A tryptophan on a helix, with a second tryptophan right beside it, marks the site we are looking at today. It belongs to a DUF2384 domain-containing protein from Georgenia, and our binder is a nanobody.

Here is the target: MAVSERWKALIGPFYTSVDLEWWLGLSEQRIRRRVRAGELLAVRDRSGEAHFPVWQFHPDGRVIEGLSDVWRALGERSAVEKARWMRRSRPDLGGRCPVEALAHAHPADVRTIVAMAAADEVTWAQ

And here is the starting nanobody: QVQLVESGGGLVQVGGSLRLSCVVSGSVRYLPYIGWYRQAPGKRREMVADIILLFDIDYAGSVKGRFTISRDNAKKTSYLQMNNVKPEDTGVYYCRLETPRDYWGQGTQVTVSS

Predicted complex (target, then binder):
Amino acid sequence: MAVSERWKALIGPFYTSVDLEWWLGLSEQRIRRRVRAGELLAVRDRSGEAHFPVWQFHPDGRVIEGLSDVWRALGERSAVEKARWMRRSRPDLGGRCPVEALAHAHPADVRTIVAMAAADEVTWAQ
Amino acid sequence: QVQLVESGGGLVQVGGSLRLSCVVSGSVRYLPYIGWYRQAPGKRREMVADIILLFDIDYAGSVKGRFTISRDNAKKTSYLQMNNVKPEDTGVYYCRLETPRDYWGQGTQVTVSS
Repeated sequence: MAVSERWKALIGPFYTSVDLEWWLGLSEQRIRRRVRAGELLAVRDRSGEAHFPVWQFHPDGRVIEGLSDVWRALGERSAVEKARWMRRSRPDLGGRCPVEALAHAHPADVRTIVAMAAADEVTWAQ
Repeated sequence: QVQLVESGGGLVQVGGSLRLSCVVSGSVRYLPYIGWYRQAPGKRREMVADIILLFDIDYAGSVKGRFTISRDNAKKTSYLQMNNVKPEDTGVYYCRLETPRDYWGQGTQVTVSS
């Protein structure tokens, strides 16, 4: 099975860099800079090509507030592991996944989700 | 702040054609990921077709070859062209912006009669 098919099912679908260049009006270099700064989540395939989970964006192209804080809180986890964490339903979020909760979150809810990420990161290393 | 309005539904005979429209307004840049769903009486809402940015298009198996999704970014409008319609195509058709904060239209009724 191709890696992109499994990833699409688990954490996708994805935009490409070309999609984001067109949609956001950004250069490839600026997109790479935002990935390095933790402002965009990219998952790389076997060839090293970047894929951008579509769920991180509002319809106007802004990234959902709080995502970068959550990604930092998940520490040394891989991009795929972080994306999976963001997409899994949780009982403590009323059955929503973290990304759904962040999309509607008040500032206090963002801090709670960041704390959940930090706590899970600690037990993840176990 | 984002609104979706479907139109173009109605009565259509088996084997006929119908074109649905979905106009999107509000804080949206182009239509980056828009889909069409349908719900028959007593059934769960199901995906019919979607389109992601630069023409990545997917169809439910039951409509492939008969329906065509398209998008006009200047008008912020998606279209669903329904050809060779069958009785099982009857239902309420919804458009959706595919984001974690889902935005749905109110739906448009399509009724296929013999």

Numbering runs sequentially along each chain, without an antibody scheme. Every structure and outcome you will meet is computed, and none is measured.

At the start, the binder's CDR1 and CDR2 loops gather around target Trp22 and Trp23, while CDR3 reaches from target Pro59 to His104. We make swaps in the binder and compare each design with the best so far, the reference.

## Design 1

Computed for Y30R+T99F: tighter binding to the target. In CDR1, Arg30 keeps the tyrosine's contacts with the target's tryptophan pair and adds a hydrogen bond to the Trp22 backbone. In CDR3, Thr99 touches only target Pro59, whereas the larger phenylalanine reaches Pro13, Val54, Trp55 and Arg87. Either change could help, and both carry forward.

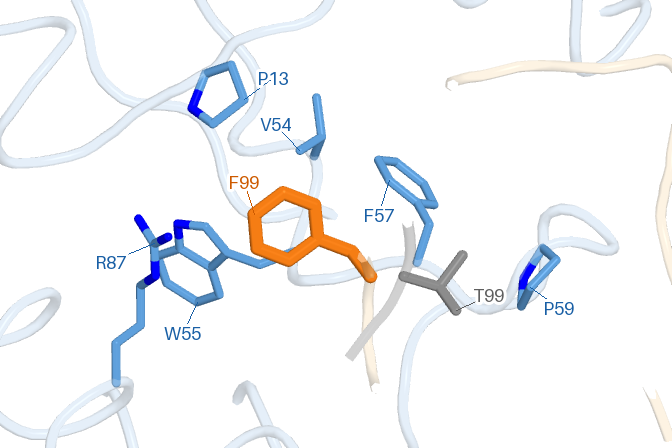
T99F near target Pro13, Val54 and Trp55, with the old side chain gray, the new one orange and the target blue. Here and below, any dashes link polar atoms that lie close in one sampled model; the discussion ignores those that don't recur across predictions.

## Design 2

According to the prediction, R29V+P32L+L54R makes the binder far worse at holding the target. No reliable pose emerges. In the reference, binder Arg29 hydrogen-bonds to target Trp23 and Pro59, Pro32 rests on Trp23, and Leu54 meets Val18, Asp19 and Trp22. Valine cannot match arginine's polar reach, but we cannot single out a cause.

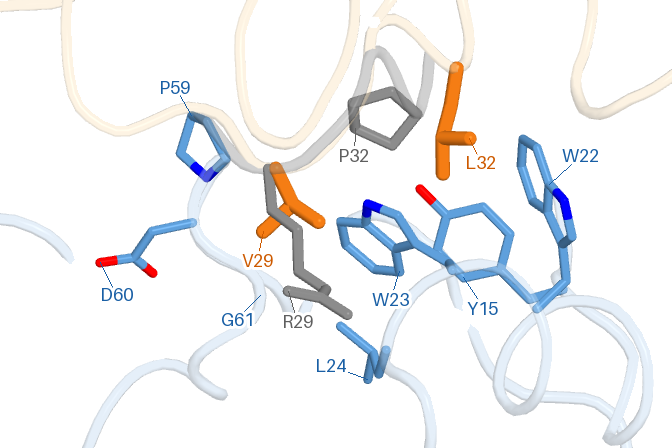
R29V+P32L near target Trp23, Pro59 and Asp60.

## Design 3

Next comes P100A, predicted to bind far more loosely than the reference. Binder Pro100 nestles against target His58, Pro59, Ile64 and Ala103; with alanine, the placement becomes uncertain. This version of CDR3 may depend on the ring's packing or stiffness.

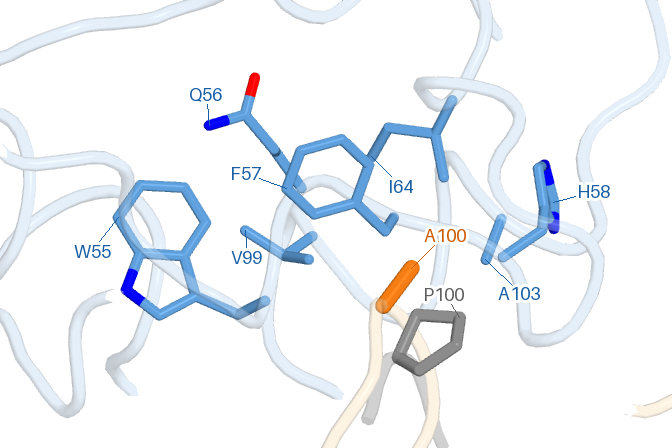
P100A near target His58, Ile64 and Ala103.

## Design 4

Expected effect on affinity of I52Y+L54D+P100E: strongly detrimental. The reference has Ile52 against target Pro13 and Tyr15, Leu54 by Asp19, and Pro100 by Ile64. The swaps could crowd the first spot, bring like charges together at the second and bury a charge at the third. Without a trustworthy pose, these remain guesses.

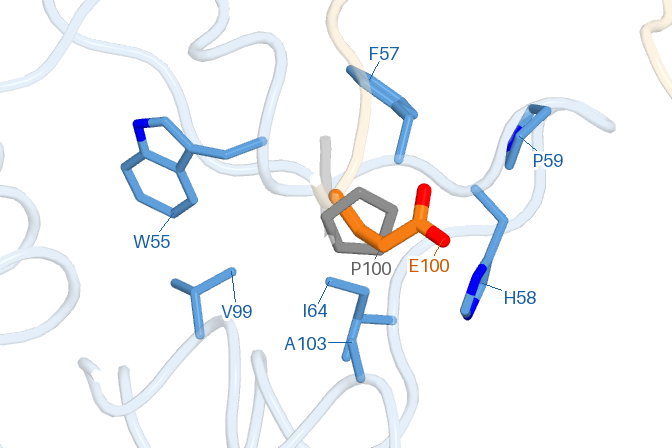
P100E near target Phe57, His58 and Ile64.

## Design 5

For L53G+L54K, we compute tighter binding. In CDR2, Leu53 lies against target Tyr15, Asp19 and both tryptophans, while glycine hardly makes contact. Lys54 keeps the backbone hydrogen bond to target Asp19 and the contact with Trp22. Glycine may let the loop settle, and a positive charge may suit the nearby aspartate. Binder Arg101 also gains a hydrogen bond to target His104. This is our new reference.

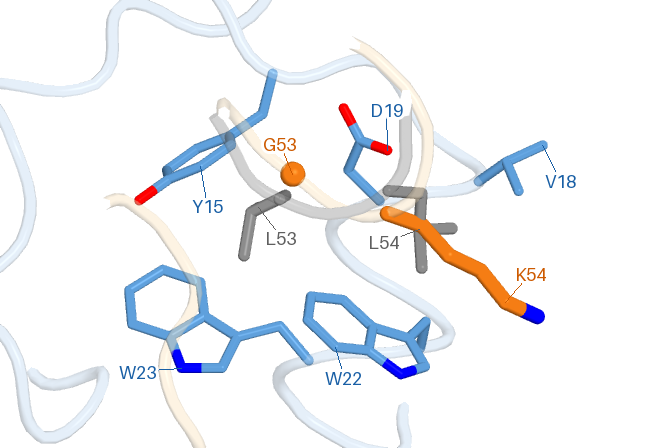
L53G+L54K near target Tyr15, Asp19 and Trp22.

## Design 6

The prediction has G53N+F99I holding the target much less well, with no dependable pose. Asparagine adds bulk where Gly53 only skims the target. Isoleucine replaces the flat ring lying against target Pro13, Val54 and Trp55 with a branched chain. Either could spoil the fit.

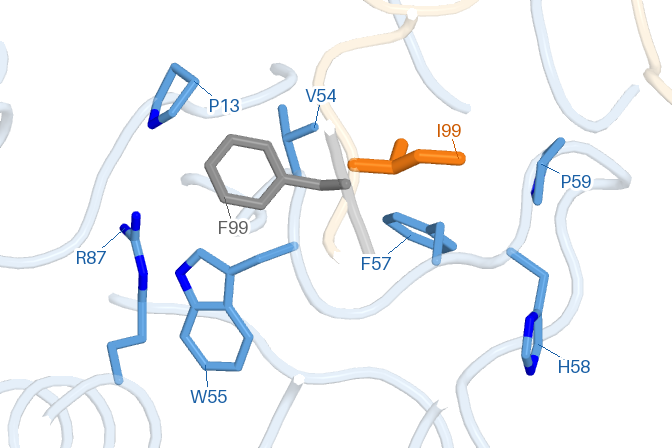
F99I near target Pro13, Val54 and Trp55.

## Design 7

With P32M+F99W, the modelled binder is looser than the reference. Met32 extends proline's contacts from target Tyr15 and Trp23 to Asp19 and Trp22. Trp99, though, loses phenylalanine's packing and merely grazes the target, and binder Arg29 loses its backbone hydrogen bond to target Trp23. The bigger side chains seem to fit less well together.

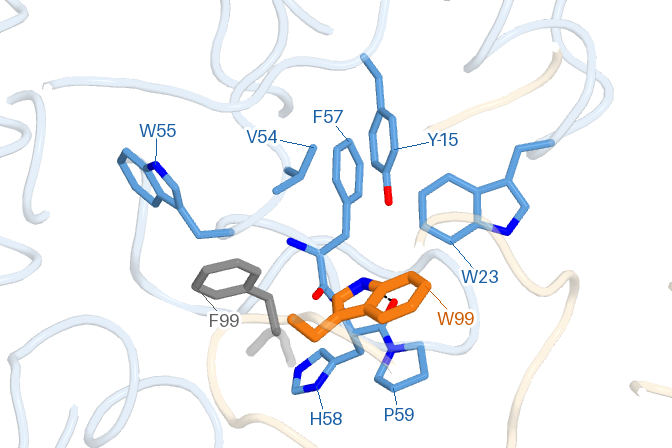
F99W near target Val54, Phe57 and Pro59.

## Design 8

The predicted effect of D56N on affinity is beneficial. Neither side chain at this CDR2 position touches the target consistently, so contacts offer no explanation. Removing a negative charge might matter at a distance. We keep the swap.

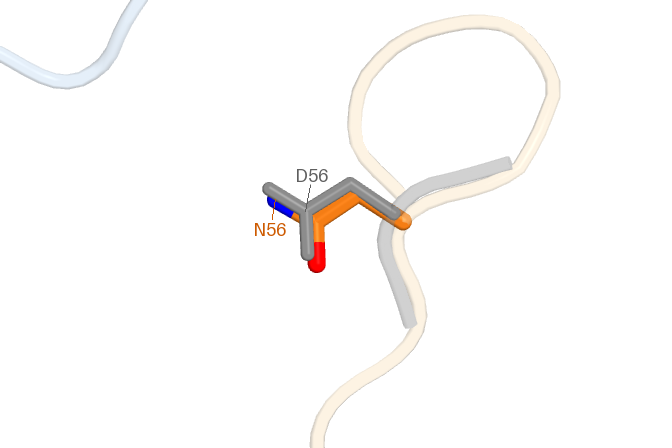
D56N, with no target residue close enough to draw.

## Design 9

Computed for R30G+P32R+P100T: much weaker binding. Gly30 gives up the hydrogen bond to target Trp22 and nearly all packing on the tryptophans. Thr100 touches only target Val99, losing proline's contacts with Phe57, His58, Ile64 and Ala103. Arg32 gains a hydrogen bond to target Tyr15, which apparently does not compensate.

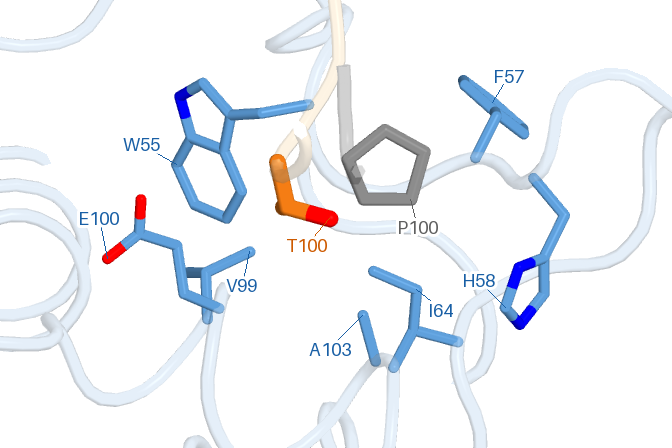
P100T near target Phe57, Ile64 and Val99.

## Design 10

According to the prediction, Y33N+P100A+R101L makes the binder better at holding the target. Asn33 trades tyrosine's contact with target Val54 for a hydrogen bond to Tyr15. Ala100 stays against target Ile64, and its backbone now hydrogen-bonds with those of Trp55 and Phe57. Leu101 gives up arginine's hydrogen bond to target His104 and packs on Ala103 and His104. Binder Phe99 shifts to target Trp23, Phe57, His58 and Pro59, while Glu98 moves onto Pro13 and Val54.

Remember that P100A alone fares badly in an earlier background. Alanine has the backbone NH that proline lacks, but perhaps can use it only in this rearranged loop. All three swaps enter the reference.

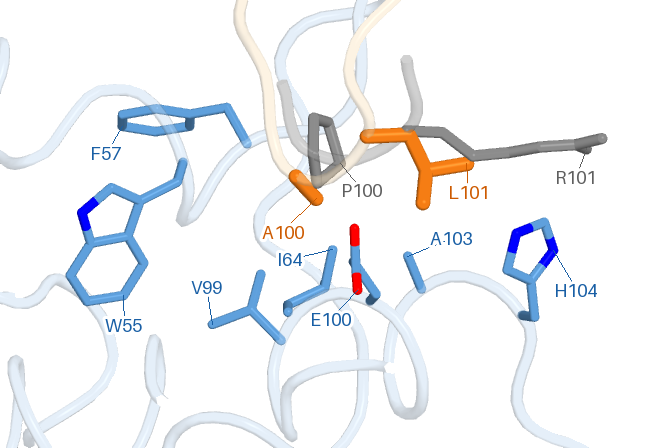
P100A+R101L near target Trp55, Phe57, Ala103 and His104.

## Design 11

Now take S27A+D58G, modelled as about as tight a binder as the reference. Position 27 brushes target Pro59 and Asp60 either way, and glycine removes only a faint contact with target Lys8. Both positions look peripheral, and the reference stays.

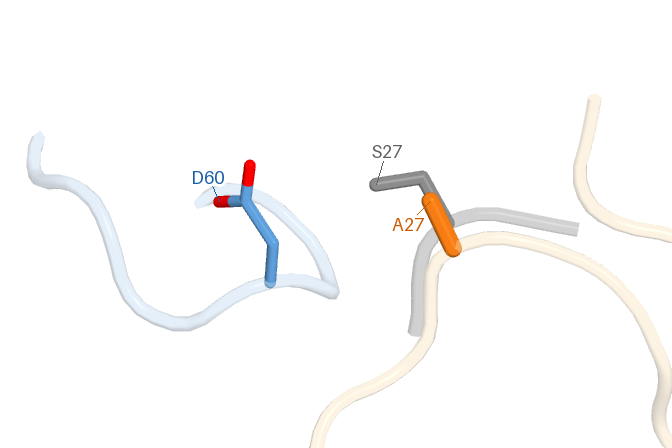
S27A beside target Asp60.

## Design 12

Expected effect on affinity of P32R: strongly detrimental. Arginine keeps proline's contacts with target Tyr15 and Trp23, reaches Trp22 and even forms a salt bridge with Asp19. But binder Arg29 loses its backbone hydrogen bond to target Trp23, and Val28 leaves Pro59. Proline probably holds CDR1 in shape, which would fit the poorer results whenever it is replaced.

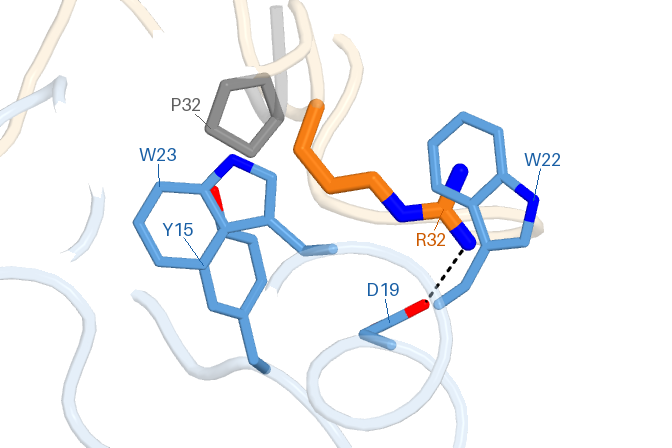
P32R near target Tyr15, Asp19 and Trp23.

## Design 13

For R30Y, computed binding is essentially unaltered. The restored tyrosine loses arginine's hold on target Trp22 but still covers Trp23. That hydrogen bond seems dispensable here, hinting that Phe99 matters more in design 1. We keep arginine.

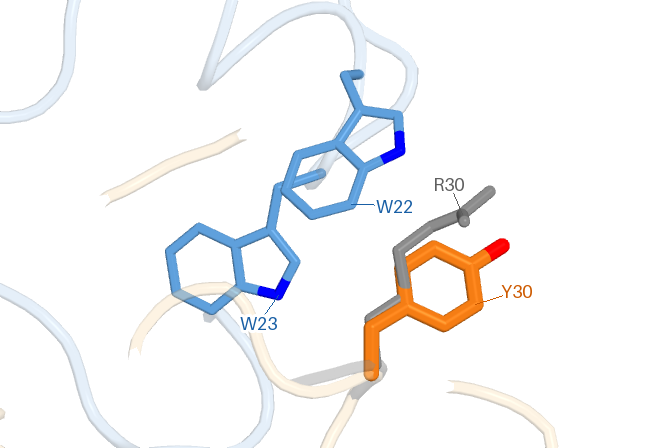
R30Y beside target Trp22 and Trp23.

## Design 14

By the prediction, S27R+Y103M leaves the binder no better or worse at holding the target. Arg27 makes fuller contact with target Asp60 than serine does, without a salt bridge. Met103 takes over tyrosine's contact with target Pro59, so a ring seems optional there. Neither swap is kept.

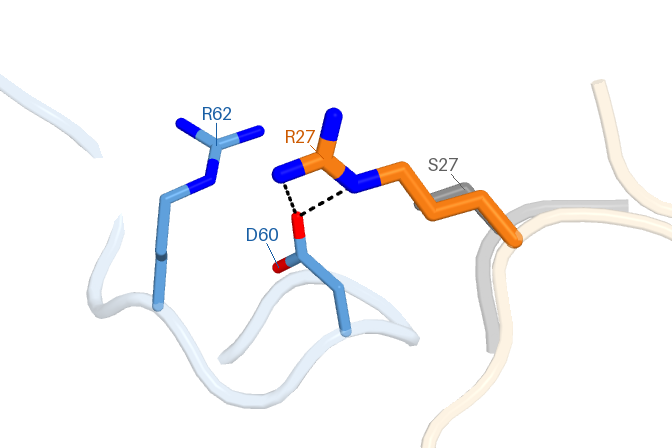
S27R near target Asp60 and Arg62.

## Design 15

Here we evaluate G53L+F99T, and the predicted binder is far looser than the reference. Both swaps restore starting residues. Leu53 regains its packing around the target's tryptophans, but binder Lys54 loses its backbone hydrogen bond to target Asp19. Thr99 hydrogen-bonds to the target's Phe57 backbone and touches Pro59, yet loses the ring's packing on Trp23, Phe57 and His58. Either loss could be responsible.

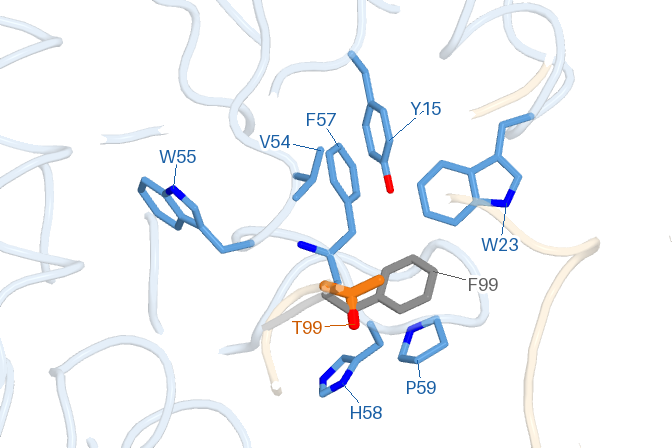
F99T near target Trp23, Phe57 and Pro59.

## Design 16

From S27E+L31Y, no real effect on affinity is expected. Glu27 brings a negative charge close to target Asp60, where serine is neutral, and position 31 only grazes target Trp22 as either leucine or tyrosine. Both probably lie too near the rim to matter.

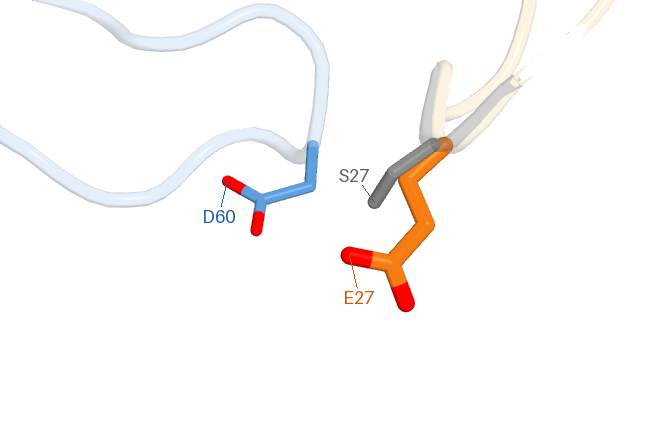
S27E beside target Asp60.

## What the target wants

The best overall is design 10, carrying Y30R+Y33N+L53G+L54K+D56N+T99F+P100A+R101L. It is predicted to bind far better than the start, with a confidently modelled interface.

Its sequence is: QVQLVESGGGLVQVGGSLRLSCVVSGSVRRLPNIGWYRQAPGKRREMVADIIGKFNIDYAGSVKGRFTISRDNAKKTSYLQMNNVKPEDTGVYYCRLEFALDYWGQGTQVTVSS

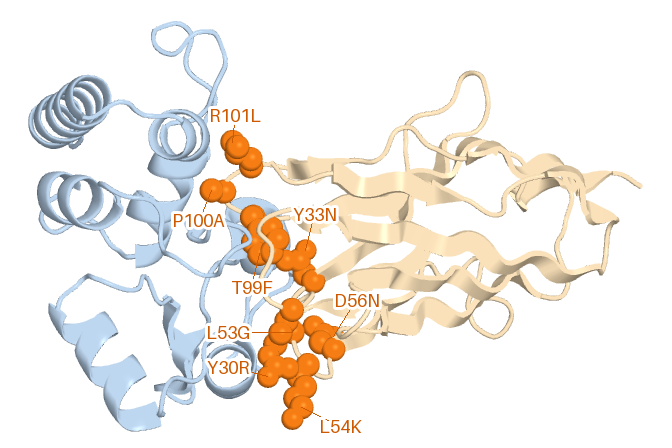
The final complex, with the target pale blue, the binder pale orange and side chains changed from the start as orange spheres.

The predictions favor a CDR1 shaped around target Trp23: Arg29 for hydrogen bonds, a large arginine or tyrosine at 30, and proline at 32. In CDR2, they favor Ile52 against target Pro13 and Tyr15, the Gly53 and Lys54 pair beside Asp19, and neutral Asn56.

In CDR3, they favor phenylalanine at 99, with every alternative tested only alongside another swap. Ala100 supplies backbone hydrogen bonds to target Trp55 and Phe57, and is favored as part of a set with polar Asn33 and nonpolar Leu101. Binder positions 27, 31, 58 and 103 tolerate the changes tried.

The predictions argue against replacing Pro32, even to gain a salt bridge, and against designs that add bulk back at 53 or put glutamate or threonine at 100. On this target, they favor keeping the loops well seated over simply adding contacts.